# Redesigning an antibody Fv against a bacterial heavy-metal-associated domain

The target is a heavy-metal-associated domain-containing protein from Eubacteriales, a member of a family of small domains known for binding metal ions through a pair of nearby cysteines. The binder is an antibody Fv, with a heavy chain (HC) and a light chain (LC). Every structure and every binding effect described here is computed, and none has been tested by experiment.

Target sequence: MKKKITITGMNCGHCVARVKGIFEENNKVNNVEVMLEGSYVLLDSTLSDEEIVKILGEDYPVVSIEELLA

Starting Fv, heavy then light chain: VH: QVQLQESGPGLVKPSQTLSLTCTVSGYSITSGADDNWIRQHPGKGLEWIGYIHSITNIAYNPSLKSRVTISRDTSKNQFSLKLSSVTAADTAVYYCARYADNDWYWGQGTLVTVSS VL: DVVMTQSPLSLPVTLGQPASISCRSSQSLLLNEGYSPLEWFQQRPGQSPRLLIYGASNRQSGVPDRFSGSGSGTDFTLKISRVEAEDVGVYYCYQYLPKSPTFGQGTKLEIK

The two are predicted to dock like this:
Amino acid sequence: MKKKITITGMNCGHCVARVKGIFEENNKVNNVEVMLEGSYVLLDSTLSDEEIVKILGEDYPVVSIEELLA
Amino acid sequence: QVQLQESGPGLVKPSQTLSLTCTVSGYSITSGADDNWIRQHPGKGLEWIGYIHSITNIAYNPSLKSRVTISRDTSKNQFSLKLSSVTAADTAVYYCARYADNDWYWGQGTLVTVSS
Amino acid sequence: DVVMTQSPLSLPVTLGQPASISCRSSQSLLLNEGYSPLEWFQQRPGQSPRLLIYGASNRQSGVPDRFSGSGSGTDFTLKISRVEAEDVGVYYCYQYLPKSPTFGQGTKLEIK
């Protein structure tokens, strides 16, 4: 399932690497791309929306989660 | 302007806990950025100790993880390092440093000597 | 676990001549969007470190244009086109992949 997750709190390259890493360490994640411009994550995973919000925590509040067609 | 200043004892006895505080100004430590501790042994290079980004986002150098704690005191706008069970090998200049907005802000460093 | 290996560890350079410092990582530093999580620091004698280059190739504000960074994957280079007296110091590469940030050993640049 591919999703676009828009977040706040991600404002630098170190945040990009960290957000990518917390998803990559999860065994339900197949692929993750993190985009600093526009502040979003492209996630291919079996994670639920609730799990995604919990993984990002208070540091990266979720604005929206969109399911992608592809 | 962002400023960081290390404080703490310059001399610590072996087996005790090294305790340092970084006092910051020009930003709030509750902001979502990395507050780091980094050290430099005499005649050697830089070694990353750890950072605190938030209470749920703290990371430590694996070689030090069993002995290190990094924390924040939001009421004093400070963050701190505790390194337990020190030996002479922990003698170093200790820096606090903030990474935010694609830049680094460093304290001036403080020498901590571990000696009997 | 990522080991950063710098070469050379000591770099005597004639004033006005170019200098080049290599940094090799034990694993690839490429993120999905092509961003390399690699920074270069300068530490002048008696001073705290200073960021020169971020993202492998982006010069930080206030850094002279004689400094440039390049590379991707496992091999990275810091170049100084014409060394000045103020460039004396130790240069570190630094990676920040998610597991644990690490520094290279440092390269001491001296004027001969």

Numbering runs sequentially along each chain, so it does not follow an antibody scheme.

The site centers on the target's first helix, from Gly13 to Glu24, with the loop residues Asn11 and Cys12 just before it. A strand (Glu33 to Met35) and two loop segments (Leu36-Glu37 and Asp59-Tyr60) complete it. The surface is mixed: Arg18 and Lys20 are positive, Glu37 and Asp59 are negative, and Val16, Ala17 and Gly21 offer small, largely nonpolar surfaces. In the starting model, HC covers Cys12, His14, Arg18 and Asp59, while LC covers the rest of the helix and reaches the strand.

## 1. HC His53Phe and LC Asn32Ser

HC His53, in CDR-H2, packs against target Asp59. LC Asn32, in CDR-L1, hydrogen-bonds to Lys20 and to the backbone of Val32, and packs against Lys20 and Glu33. The variant replaces the first with a larger aromatic and the second with a smaller polar residue.

The result is a predicted gain, and both replacements enter the parent sequence. Phe53 now packs against Cys15, Arg18, Asp59 and Tyr60. Ser32 gives up the Lys20 contacts, but hydrogen-bonds to the backbone of Val34 and packs against Met35. The broader aromatic contact of Phe53 probably helps, although the two changes are not separated.

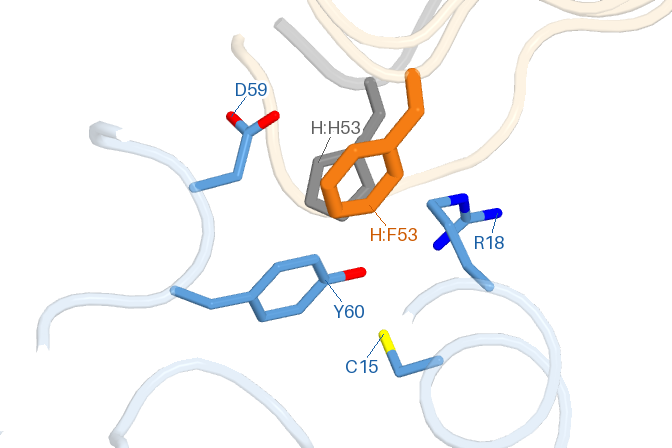
HC His53Phe, with the old side chain in gray, the new one in orange and target residues Cys15, Arg18, Asp59 and Tyr60 in blue. Here and below, any dashes link polar atoms that lie close in one sampled model; the text counts only contacts that most of the models share.

## 2. HC Asn102Val and LC Glu33His

HC Asn102, in CDR-H3, makes only slight contact with Cys12. LC Glu33, in CDR-L1, does more: it packs against Met35 and hydrogen-bonds to the backbone of Leu36 and Glu37, despite sitting close to the like charge of Glu37. This variant puts valine at the first position and histidine at the second.

Computed binding goes down sharply, and the parent sequence stands. The model no longer places the binder reliably, so there are no new contacts to interpret. Losing Glu33's hydrogen bonds may contribute, but the pair alone cannot show which replacement matters.

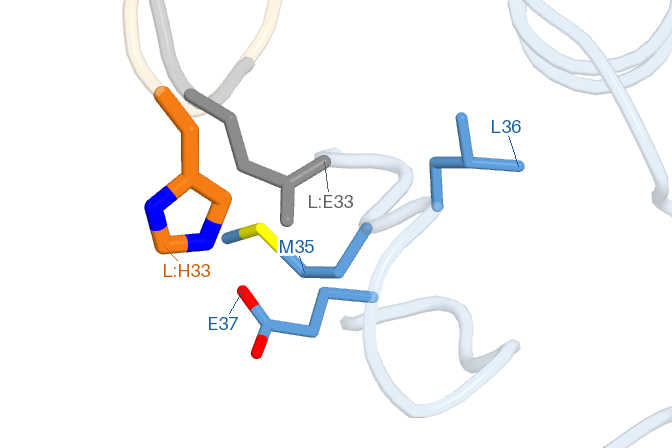
LC Glu33His, shown with target residues Met35, Leu36 and Glu37.

## 3. HC Tyr51His

HC Tyr51, in CDR-H2, both hydrogen-bonds to Arg18 and packs against it. Histidine is a smaller aromatic at the same position.

Computed binding is essentially unchanged, and the parent sequence keeps Tyr51. His51 has no lasting contact with the target. The Tyr51 contacts therefore seem to add little here, perhaps because Arg18 is also engaged by other HC residues, including Asp34 and Phe53.

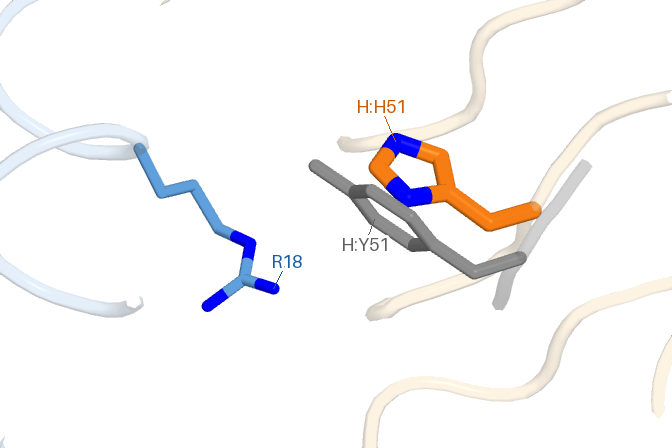
HC Tyr51His, shown with target residue Arg18.

## 4. LC Glu33Asn

This variant returns to LC Glu33, with its packing on Met35 and its hydrogen bonds to the backbone of Leu36 and Glu37. Asparagine is shorter and uncharged, yet still polar.

There is a large predicted loss, and the replacement is not kept. Again the model finds no dependable placement. Because this is a single change, it shows that the prediction depends on Glu33 itself. Asparagine can also hydrogen-bond, so its shorter reach is a plausible reason for the loss.

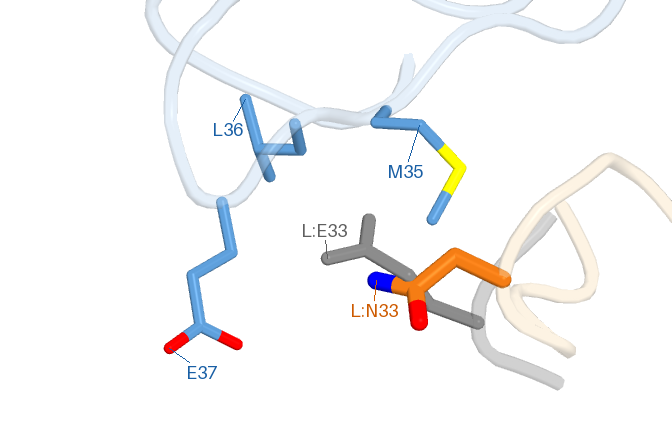
LC Glu33Asn, shown with target residues Met35, Leu36 and Glu37.

## 5. HC Asp34Asn, HC Ser54Phe and HC Tyr99Lys

Three heavy-chain residues change together. Asp34, in CDR-H1, forms a salt bridge with Arg18. Ser54, in CDR-H2, hydrogen-bonds to Asp59. Tyr99, in CDR-H3, packs against Cys12 and His14.

The variant suffers a large predicted loss, leaving the parent sequence as it was. No trustworthy interface remains to compare. Asn34 lacks the negative charge needed for the salt bridge, and Phe54 cannot make the side-chain hydrogen bond of serine; either could hurt, but the combination does not apportion the loss.

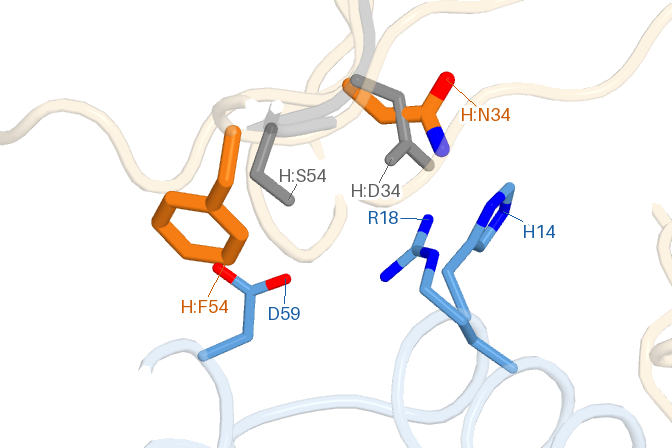
HC Ser54Phe and HC Asp34Asn, with the variant laid onto the earlier design's pose, shown with target residues His14, Arg18 and Asp59.

## 6. HC Ser31Gly and HC Tyr99His

HC Ser31, in CDR-H1, lies at the edge of the interface, just reaching Asp59. HC Tyr99 packs against Cys12 and His14. Here glycine replaces the first and histidine the second.

Computed binding goes up, and both replacements are carried forward. Gly31 makes no lasting contact. His99 drops Cys12 but keeps its packing on His14 and adds a hydrogen bond to it. That added polar contact is a likely source of the gain, though Ser31Gly has not been tested apart from it.

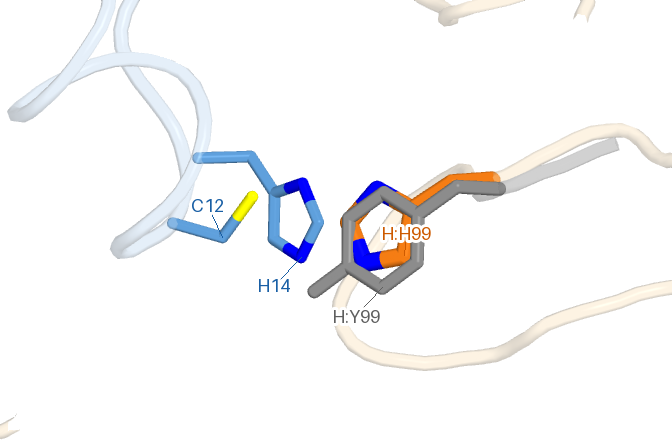
HC Tyr99His, shown with target residues Cys12 and His14.

## 7. HC Asp101Tyr and LC Tyr35Leu

HC Asp101, in CDR-H3, has only a marginal contact with Asn11. LC Tyr35, in CDR-L1, packs against Gly13. The first becomes a large aromatic, and the second changes from an aromatic to a smaller nonpolar residue.

This brings another predicted gain, and the parent sequence takes on both. Tyr101 now packs firmly against Asn11, while Leu35 shifts its contact from Gly13 to Leu36. A larger side chain at 101 probably reaches Asn11 better than aspartate does, but part of the benefit could come from Leu35.

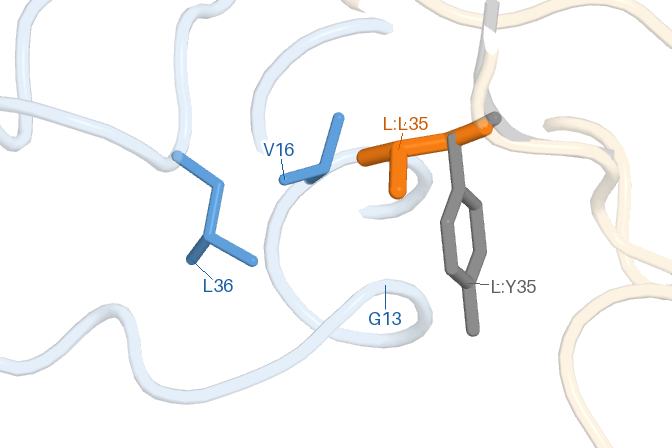
LC Tyr35Leu, shown with target residues Gly13, Val16 and Leu36.

## 8. HC His99Arg, HC Asn102Tyr and LC Pro37Ala

HC His99 hydrogen-bonds to His14 and packs against it. HC Asn102 still has only a light touch on Cys12, and LC Pro37, in CDR-L1, has no lasting target contact. Arginine, tyrosine and alanine take their places.

Computed binding goes up again, and all three replacements are kept. Arg99 retains both interactions with His14, even with the like charge of Arg18 nearby. Tyr102 packs against Cys12 and His14 and hydrogen-bonds to the backbone of Gly13; Ala37 remains out of contact. Elsewhere, HC Tyr101 gains packing on Cys12 and LC Leu31 on Gly13, while LC Ser32 loses a hydrogen bond to Glu33. The larger Tyr102 contact is the clearest candidate for the improvement, though not an isolated one.

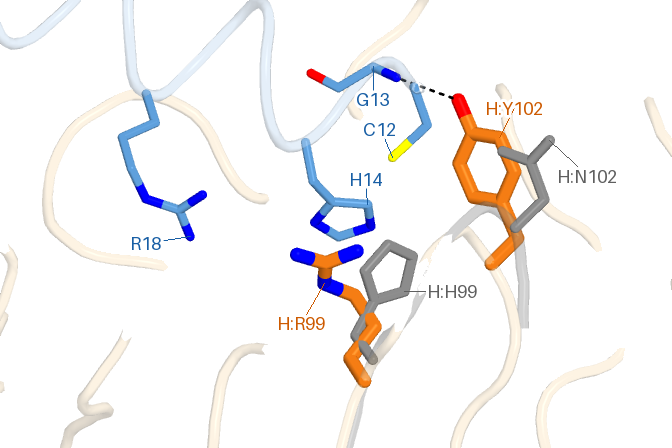
HC His99Arg and HC Asn102Tyr, shown with target residues Cys12, Gly13, His14 and Arg18.

## 9. HC Tyr51His

The replacement from the third variant is made again, now in a changed parent sequence. HC Tyr51 still hydrogen-bonds to Arg18 and packs against it.

This time there is a predicted gain, and His51 is carried forward. It makes only faint contact with Arg18, so the contacts do not explain the improvement. The differing results suggest that the effect of this position depends on the surrounding sequence.

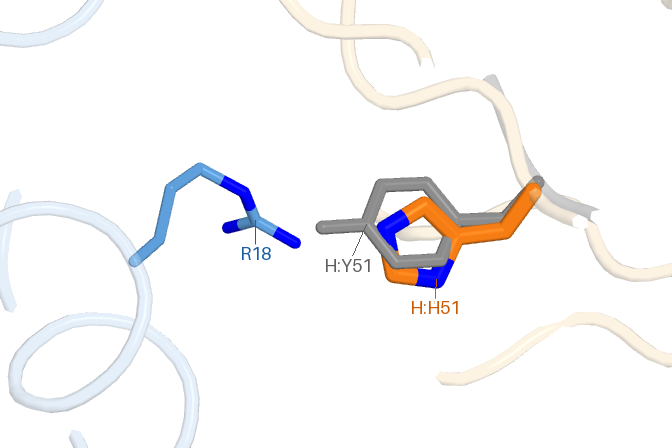
HC Tyr51His in the later parent sequence, shown with target residue Arg18.

## 10. LC Leu31Met and LC Tyr94Leu

LC Leu31, in CDR-L1, packs against Gly13, Val16 and Ala17 on the helix. LC Tyr94, in CDR-L3, lies at the margin of His14. Methionine and leucine replace them.

The predicted loss is large, and neither replacement is kept. The model offers no reliable placement for the variant. Both new residues are nonpolar, as Leu31 is, so the contacts give no clear reason, and the two effects cannot be separated.

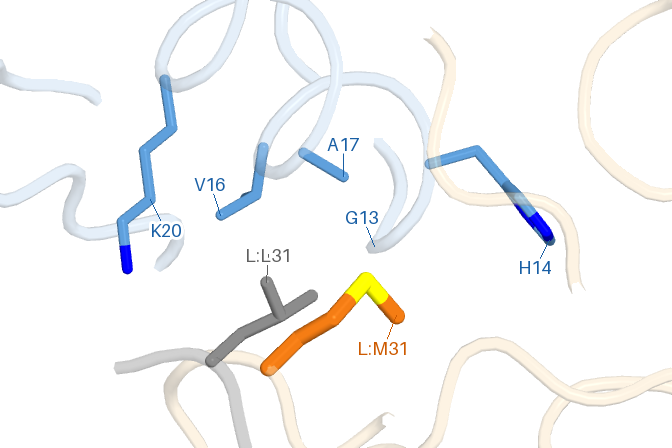
LC Leu31Met, shown with target residues Gly13, His14, Val16, Ala17 and Lys20.

## 11. HC Tyr101Arg

HC Tyr101 packs against Asn11 and Cys12. Arginine keeps the length but exchanges an aromatic ring for a positive charge.

Computed binding stays about level, and the parent sequence retains Tyr101. Arg101 still packs against Asn11 and hydrogen-bonds to its backbone, but no longer packs against Cys12. The new polar contact may offset the lost packing.

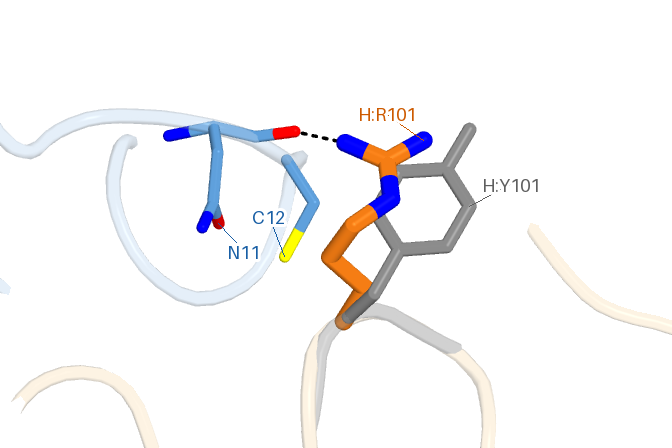
HC Tyr101Arg, shown with target residues Asn11 and Cys12.

## 12. HC Tyr102Met

HC Tyr102 packs against Cys12 and His14 and hydrogen-bonds to the backbone of Gly13. Methionine is nonpolar and flexible, with no aromatic ring.

Computed binding goes down, and Tyr102 stays. Met102 holds no lasting contact with the target. On the light chain, Glu33 loses its contacts with Leu36 and Glu37, while Leu35 gains packing on Val16. As a single change, this points to Tyr102 as a real contributor in the model, probably through its aromatic surface and hydrogen bond together.

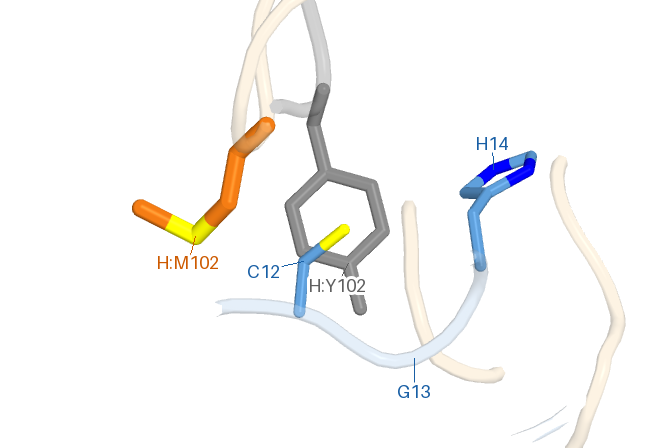
HC Tyr102Met, shown with target residues Cys12, Gly13 and His14.

## 13. LC Tyr94Glu and LC Tyr96Asp

Both positions are in CDR-L3. LC Tyr94 meets His14 only at its edge, whereas LC Tyr96 packs against Gly13, His14 and Ala17. Each tyrosine becomes an acidic residue.

The outcome is a large predicted loss, and the parent sequence is unchanged. No dependable interface survives. Aspartate is too small to replace the aromatic packing of Tyr96, which is a reasonable explanation, but Tyr94Glu may share the blame.

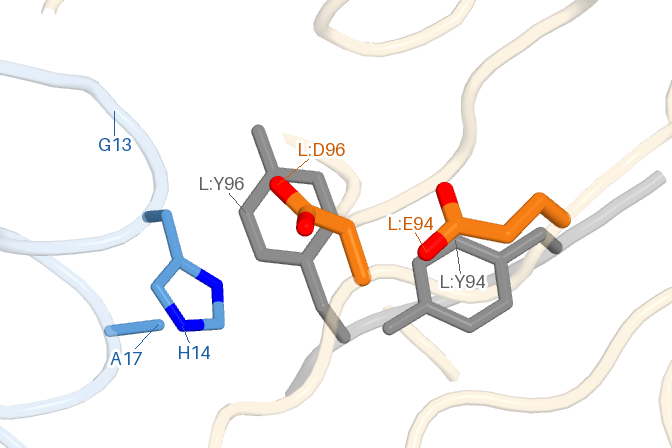
LC Tyr96Asp and LC Tyr94Glu, shown with target residues Gly13, His14 and Ala17.

## 14. HC Tyr102Gln and LC Leu35Tyr

HC Tyr102 is replaced again, this time by a polar residue without a ring. LC Leu35, which packs against Leu36, returns to the starting tyrosine.

The variant shows a predicted loss, and neither change is adopted. Gln102 has just a weak contact with Cys12, while Tyr35 goes back to packing against Gly13. Losing the Tyr102 contacts probably matters, in line with Tyr102Met, but the share due to Leu35Tyr is unknown.

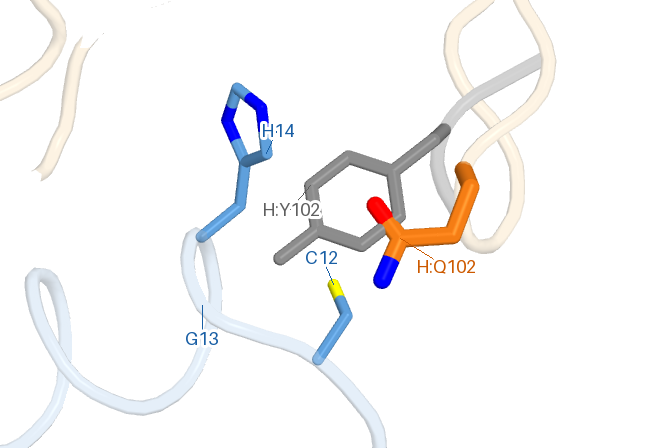
HC Tyr102Gln, shown with target residues Cys12, Gly13 and His14.

## 15. LC Leu30Asp and LC Ser32Ile

Both residues are in CDR-L1. LC Leu30 makes minimal contact with Lys20, and LC Ser32 hydrogen-bonds to the backbone of Val34. Aspartate and isoleucine replace them.

Computed binding goes down, and the parent sequence is retained. Asp30 gains no firm contact with Lys20 despite its opposite charge. Ile32 only grazes Val16, Val34 and Leu36, and nearby Leu31 and Glu33 lose some of their contacts. Isoleucine's side chain cannot make serine's hydrogen bond, a likely part of the loss, although Leu30Asp is not isolated.

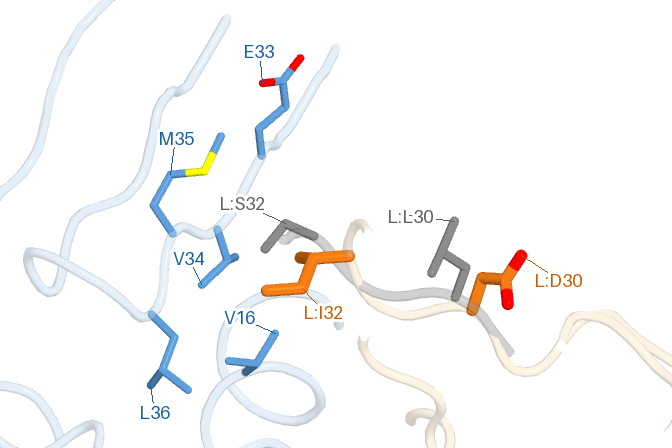
LC Ser32Ile and LC Leu30Asp, shown with target residues Val16, Glu33, Val34, Met35 and Leu36.

## The final design

The overall best is the parent sequence established by the ninth variant, with a large predicted gain over the start. It carries HC Ser31Gly, Tyr51His, His53Phe, Tyr99Arg, Asp101Tyr and Asn102Tyr, and LC Asn32Ser, Tyr35Leu and Pro37Ala.

Final Fv, heavy then light chain: VH: QVQLQESGPGLVKPSQTLSLTCTVSGYSITGGADDNWIRQHPGKGLEWIGHIFSITNIAYNPSLKSRVTISRDTSKNQFSLKLSSVTAADTAVYYCARRAYYDWYWGQGTLVTVSS VL: DVVMTQSPLSLPVTLGQPASISCRSSQSLLLSEGLSALEWFQQRPGQSPRLLIYGASNRQSGVPDRFSGSGSGTDFTLKISRVEAEDVGVYYCYQYLPKSPTFGQGTKLEIK

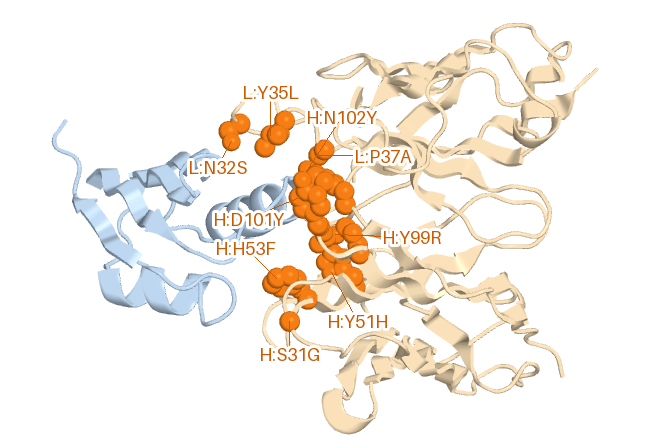
The whole final complex, with the target in pale blue, the binder in pale orange and the side chains that differ from the start as orange spheres.

## What this target wants from a binder

The predictions favor a heavy chain that grips the start of the helix and the loop before it. HC 102 has the best-supported preference: tyrosine, for packing on Cys12 and His14 and a hydrogen bond to the backbone of Gly13. Methionine alone lowers computed binding there, and glutamine does so in a pair. HC 101 favors a long side chain that reaches Asn11, with tyrosine and arginine about equal. At HC 99, histidine and then arginine arrive with gains and engage His14, but always alongside other changes.

Around Arg18 and Asp59, a large aromatic at HC 53 looks favorable. It seems prudent to keep the acid at HC 34 and the small polar residue at HC 54, though they were changed only together. HC 51 tolerates histidine, with a benefit that depends on context.

On the light chain, Glu33 is the position to protect: asparagine alone causes a large predicted loss, so its hydrogen bonds near Leu36 and Glu37 appear to outweigh the nearby like charge. The predictions also favor a small polar residue at LC 32, leucine at LC 31 and an aromatic at LC 96, all with less certainty because their replacements came in pairs. The main things to avoid are shortening or neutralizing Glu33 and giving up the tyrosine at HC 102.